Side-chain replacements in a minibinder against a Roseateles lipoprotein component

Target, an ABC-type transport auxiliary lipoprotein component domain-containing protein from unclassified Roseateles (possibly a single domain): MRPALTLSCALALAALLGGCGTPAEPERMSLRAAERLQLRSWIPEALRGQIRLGKVEGGAETWRYWGSKISDESLRIALDESLRGVGLAALMPEGGRFELQARLLKLEQPKVAADVTVALYMHYRLVEVASGKLVYERQMRLVHTTPLDAAWLDMNERLRLANEAALHQSLEALVRELIELRPA

Starting binder, 70 residues: SEEDEAEYARVLNPYMAKEEAAADEYNQAVKDGDKEKAEEAMDEVEIYEDIQKPLYKLVPARVKRRRAQQ

A model of the two together, with the target as the first chain:
Amino acid sequence: MRPALTLSCALALAALLGGCGTPAEPERMSLRAAERLQLRSWIPEALRGQIRLGKVEGGAETWRYWGSKISDESLRIALDESLRGVGLAALMPEGGRFELQARLLKLEQPKVAADVTVALYMHYRLVEVASGKLVYERQMRLVHTTPLDAAWLDMNERLRLANEAALHQSLEALVRELIELRPA
Amino acid sequence: SEEDEAEYARVLNPYMAKEEAAADEYNQAVKDGDKEKAEEAMDEVEIYEDIQKPLYKLVPARVKRRRAQQ
């Protein structure tokens, strides 16, 4: 077999297998349109447009060949889009009265499972920029099970769906708790 | 800076205001039980959100370029 044809076949196979590791996608974790519109109506005026997104950390890169993780970038994008969609996000990145900080503490995942259950541990902090005062702090544990029949041929997809659902639940809980704040 | 914030506002505020108005229409339509109007308002909100997405990247780049020239 000619070297050029062998290389082309290997590259084609690598392209087909390039989705073996399936990282969590930010658009699947962000708040959905109906959720954003409902929550938008409850945003207190004191918080509207007042939250900048600060440090977002604790994520992990998905291994090329297997699994699913939530990267720092995906987490940051999902947070940014959700804050903007409900009207909390500051106009410019350095604006707003408050800074939201997020840390993925732990993502518990099975190595092999039919029904895939993940447990996601998140830590959120909201700090008033001018004073340095901690206005809100929350650690959250979110659990989601993706059943076998949701993607019965691909455990990596079941892992991804479970990670995405758990983080989405975290963002919904975060925003619902933020709208209950009454800062001075 | 105030100049940077004014540039963000000049570019984004027209679309943010239209999005806000459409979001208010959506919430009122849901309260009224008017499903057709709610759907139309949601479509309008999504249009203005889609217009804003590329601007989120454009405005920071222009502000950064302006700072580099000062």

The target site comprised a helical region (A33, A34, R36, L37, Q38, R40, S41, E81, R84 and G85) and a loop (L91 to E94). Two binder helices lay against it. Binder Y26, M42 and V45 surrounded target L37, while binder E19 and E20 formed salt bridges with target R40, and E49 with target R36. Binder Y56 rested against target R84, and binder E5, Y8 and L12 met the loop. All structures and binding outcomes described here were computed, and none was measured. Each variant was made from, and compared with, the current lead, initially the starting binder.

(1) Y8->V shortened a helix 1 residue that lay against target L91, M92 and P93. The variant was predicted to associate about as readily as the current lead and was not kept. Valine still reached L91 and M92, although binder L12 lost L91. New contacts from binder P60 to target M92 and binder K64 to target E94 may have compensated.

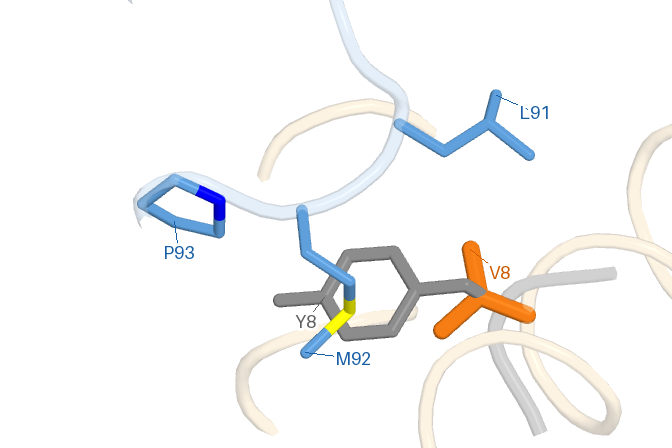
Y8->V beside target L91, M92 and P93, with the old side chain in gray, the new one in orange and target residues in blue. Dashes in these pictures mark polar contacts in a single prediction; only those that persist from model to model count as bonds in the text.

(2) M42->N and V45->A were made together in helix 2, where the methionine touched target A33, A34 and L37 and the valine touched L37. The pair rendered the binder far less potent in the prediction and was discarded. No reliable binding position emerged. Removing nonpolar surface around L37 was a plausible cause, but neither replacement was tested alone.

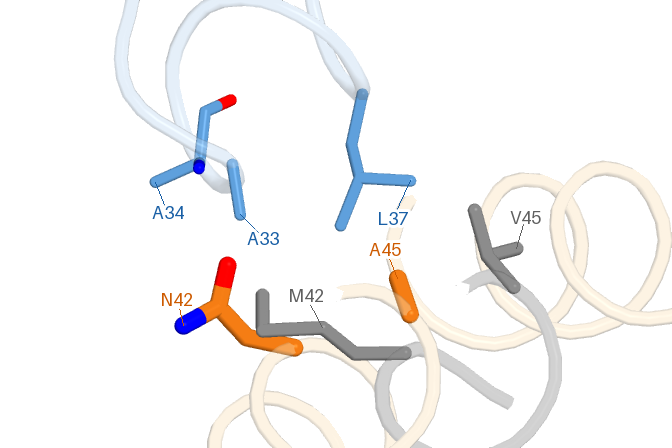
M42->N and V45->A with target A33, A34 and L37.

(3) N27->T altered a helix 1 residue that grazed target L37, Q38 and S41, and M42->V shortened the methionine spanning target A33, A34 and L37. Predicted recognition of the target roughly equaled that of the current lead, which stayed in place. T27 made no consistent contact, V42 retained only L37, and binder A23 settled against target R40. Reaching the two alanines therefore seemed dispensable here, provided L37 stayed covered.

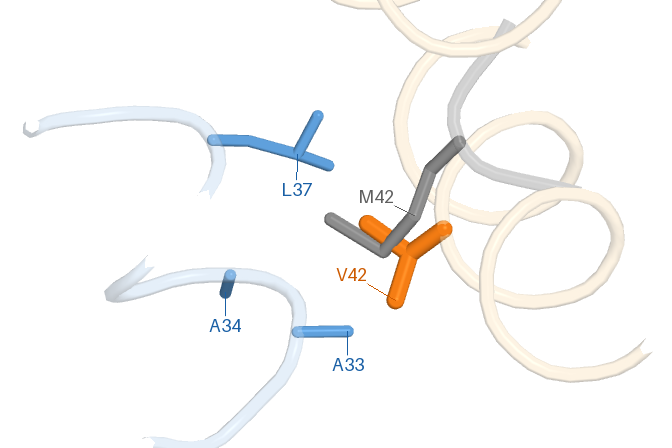
M42->V with target A33, A34 and L37.

(4) V45->K placed a long, positively charged side chain where valine had rested against target L37. The computed effect was strongly unfavorable, and the replacement was dropped. The binder could not be placed with confidence. Lysine probably suited neither the nonpolar leucine nor the positive charge of nearby target R40.

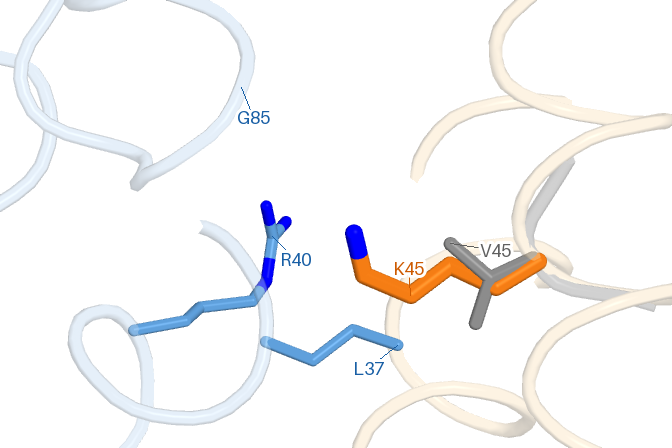
V45->K overlaid on the current lead's pose, with target L37, R40 and G85.

(5) N13->G removed a helix 1 side chain that only brushed target L91. When it was introduced, predicted binding improved, and the variant became the current lead. G13 had no persistent target contact, and the contacts did not explain the gain.

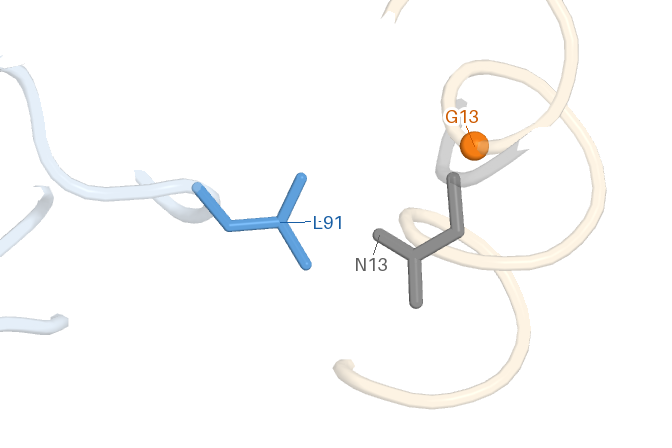
N13->G near target L91.

(6) A23->L enlarged a helix 1 residue in marginal contact with target L37 and R40. This variant was predicted to associate far less readily than the current lead and was set aside. Its position on the target was uncertain. The alanine probably occupied a gap too narrow for leucine, however well a nonpolar group might otherwise suit L37.

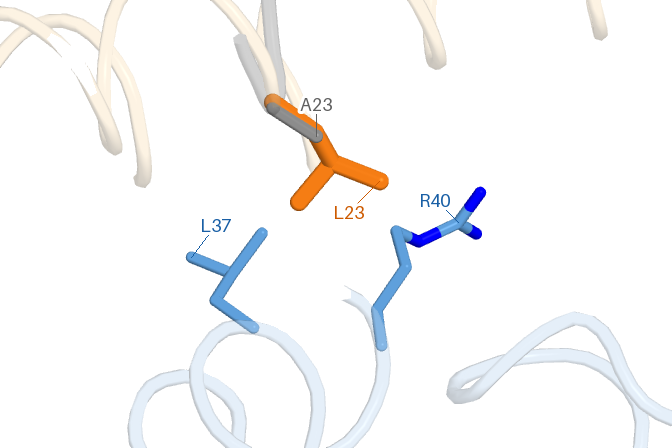
A23->L overlaid on the current lead's pose, with target L37 and R40.

(7) Y56->R exchanged the helix 2 tyrosine lying against target R84 for a positively charged residue. The replacement made the binder more potent in the model and was carried forward with G13. R56 remained against R84 despite the closeness of their like charges. Arginines can stack through their flat guanidinium groups, which may have outweighed the repulsion.

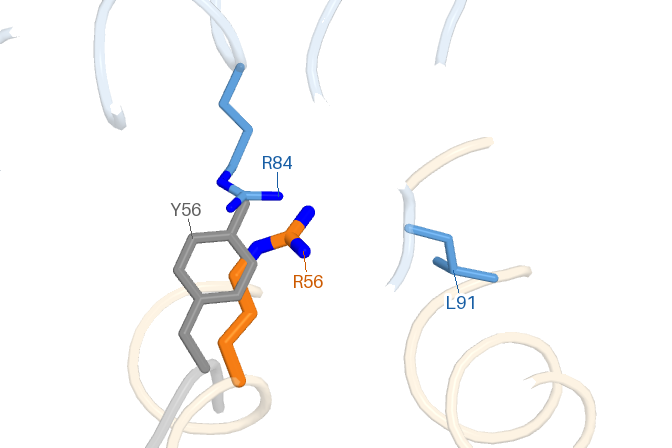
Y56->R with target R84 and L91.

(8) D4->E and E5->P changed the start of helix 1, where D4 skimmed target M92 and E5 rested on it. Computed recognition was poorer than in the current lead, and neither was retained. Both new residues contacted M92, and binder K53 gained a salt bridge with target E81, but E4 came close to the negative charge of target E94. That repulsion, or proline disturbing the helix, could have been responsible.

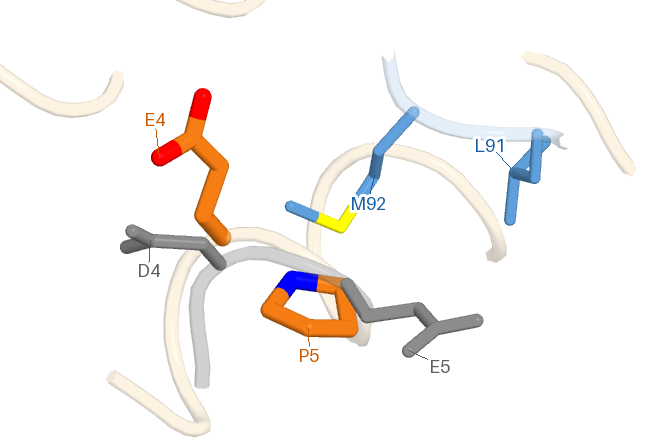
D4->E and E5->P with target L91 and M92.

(9) R56->K kept the positive charge of the residue lying against target R84 but changed its end group. The prediction was strongly unfavorable, so arginine stayed. K56 still brought a like charge near R84 but no longer packed against it. Lysine, lacking a flat end group, apparently incurred the repulsion without the compensating contact.

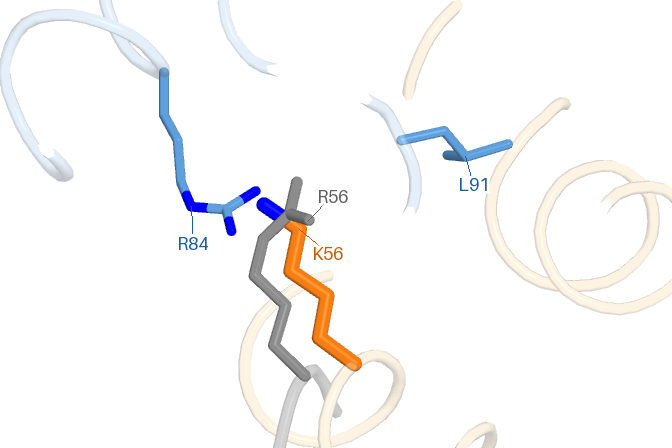
R56->K with target R84 and L91.

(10) A23->W put a large aromatic group in place of the alanine, which in the current lead sat against target R40. On its introduction, modelled binding was greatly weakened, and the variant was discarded. No dependable arrangement of the complex was found. Together with the leucine result, this suggested that the helix approached the target too closely here to admit a bulky side chain.

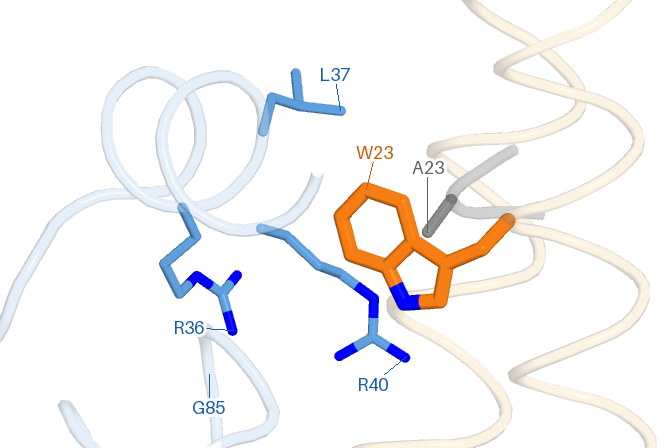
A23->W overlaid on the current lead's pose, with target R36, L37, R40 and G85.

(11) R56->E reversed the charge of the residue adjoining target R84. The variant was expected to associate far less readily than the current lead and was not pursued. E56 both contacted R84 and formed a salt bridge with it, so the contacts did not account for the loss. Charge alone could not explain the preference for arginine over tyrosine, lysine and glutamate, although its combination of reach and a flat end group might.

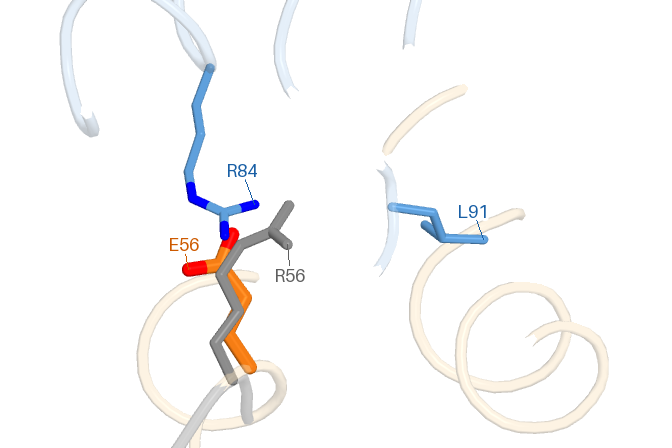
R56->E with target R84 and L91.

(12) Y26->E substituted an acidic side chain for the helix 1 ring that covered target L37. It left the binder far less potent by prediction, and tyrosine was retained. The model settled on no trustworthy pose. Glutamate presumably removed a broad packing surface and put a charge beside the leucine.

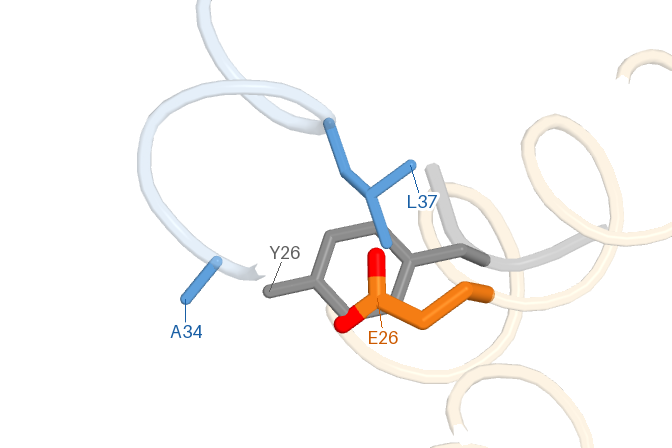
Y26->E with target A34 and L37.

(13) Y8->Q replaced the ring against target L91, M92 and P93, and V45->F enlarged the residue touching target L37. Predicted recognition was greatly improved, and the variant became the current lead. Q8 contacted L91 and M92 and hydrogen-bonded to the L91 backbone, while F45 spread across target R36, L37 and R40. Binder V59 also gained target M92, and binder P60 gained M92 and P93. The ring may have filled space between the leucine and the arginine stems while glutamine secured the loop, but their contributions were not separated.

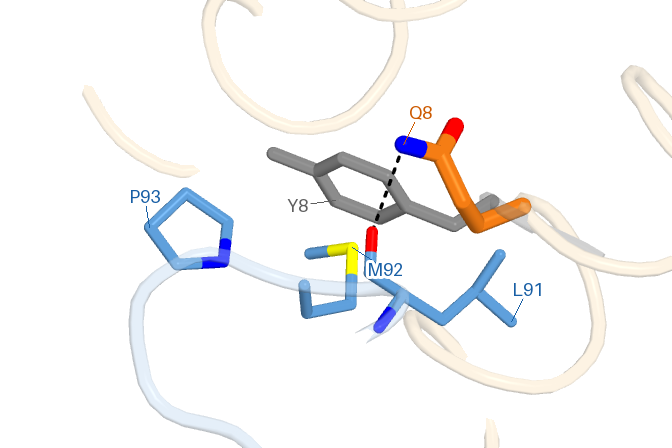
Y8->Q with target L91, M92 and P93.

(14) A23->V enlarged the alanine at the edge of target L37 and R40, while F45->V restored valine in place of the ring spanning target R36, L37 and R40. The modelled effect was strongly unfavorable, and both were dropped. The complex had no well-defined geometry. Earlier leads had docked with V45, so crowding at position 23 was a reasonable suspect, although loss of the ring may also have mattered.

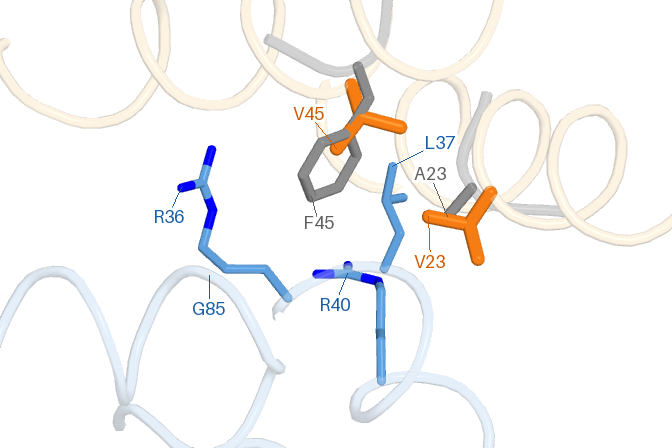
A23->V and F45->V overlaid on the current lead's pose, with target R36, L37, R40 and G85.

(15) D4->S and K53->L removed two charged residues that lightly touched target M92 and E81, respectively. With both introduced, predicted binding was weakened, and the current lead stood. S4 still grazed M92, and L53 made no lasting contact. Binder M16 lost target L91, and binder V59 and P60 lost target M92. A looser hold on the loop might explain the decline, which could not be assigned to either replacement.

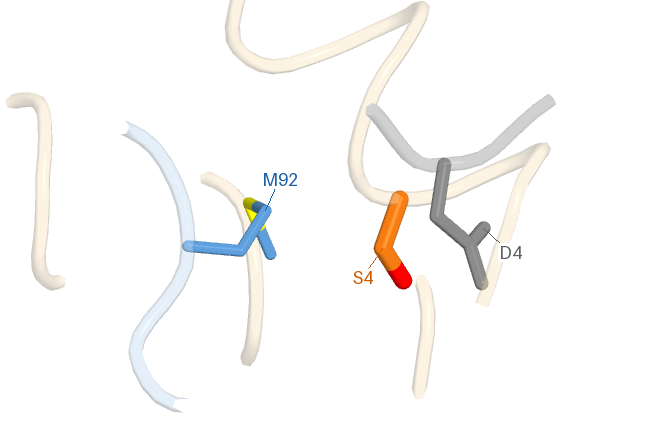
D4->S beside target M92.

(16) E20->Q neutralized a helix 1 residue salt-bridged to target R40, and P60->D replaced the helix 2 proline resting on target M92 and P93. The variant was predicted to associate about as readily as the current lead and was not adopted. Q20 hydrogen-bonded to R40, perhaps standing in for the salt bridge. D60 had no stable contact, binder V59 lost target M92, and the backbone hydrogen bond from binder Q8 disappeared. The contacts did not reveal why these losses were tolerated.

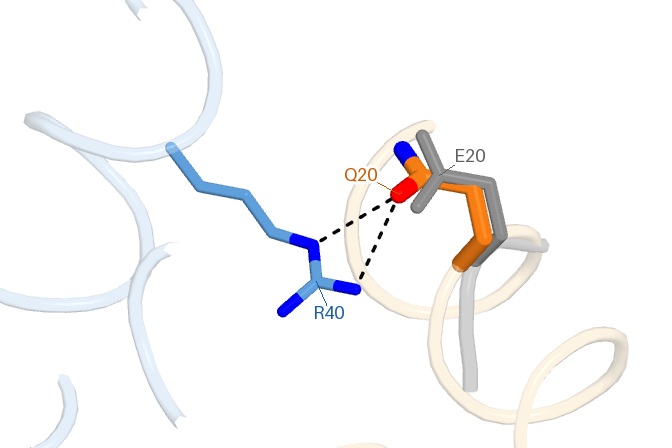
E20->Q beside target R40.

The best design overall was variant 13, carrying Y8->Q, N13->G, V45->F and Y56->R. It was predicted to bind far better than the starting binder, with a confidently modelled interface.

Final binder: SEEDEAEQARVLGPYMAKEEAAADEYNQAVKDGDKEKAEEAMDEFEIYEDIQKPLRKLVPARVKRRRAQQ

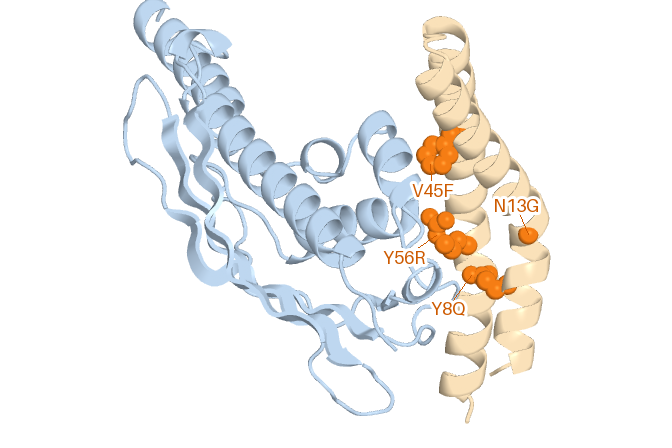
The whole final complex, with the target in pale blue, the binder in pale orange and side chains that differ from the start as orange spheres.

The predictions favored a nonpolar enclosure for target L37, built from binder Y26, methionine or possibly valine at 42, and phenylalanine at 45. They favored keeping position 23 as small as alanine, and arginine at 56 against target R84. Binder E19 and E20 paired with target R40, and E49 with target R36, although neutral Q20 was tolerated in one double variant. At the target loop, the best design used binder E5, Q8, M16, V59 and P60 against L91 to P93, with binder R67 bridging to target E94. Q8 and F45 were supported only as a pair, and glycine at 13 was preferred for no evident reason. The predictions argued against charged residues beside target L37, bulk at binder position 23, and lysine or glutamate at 56, even where the latter supplied a salt bridge.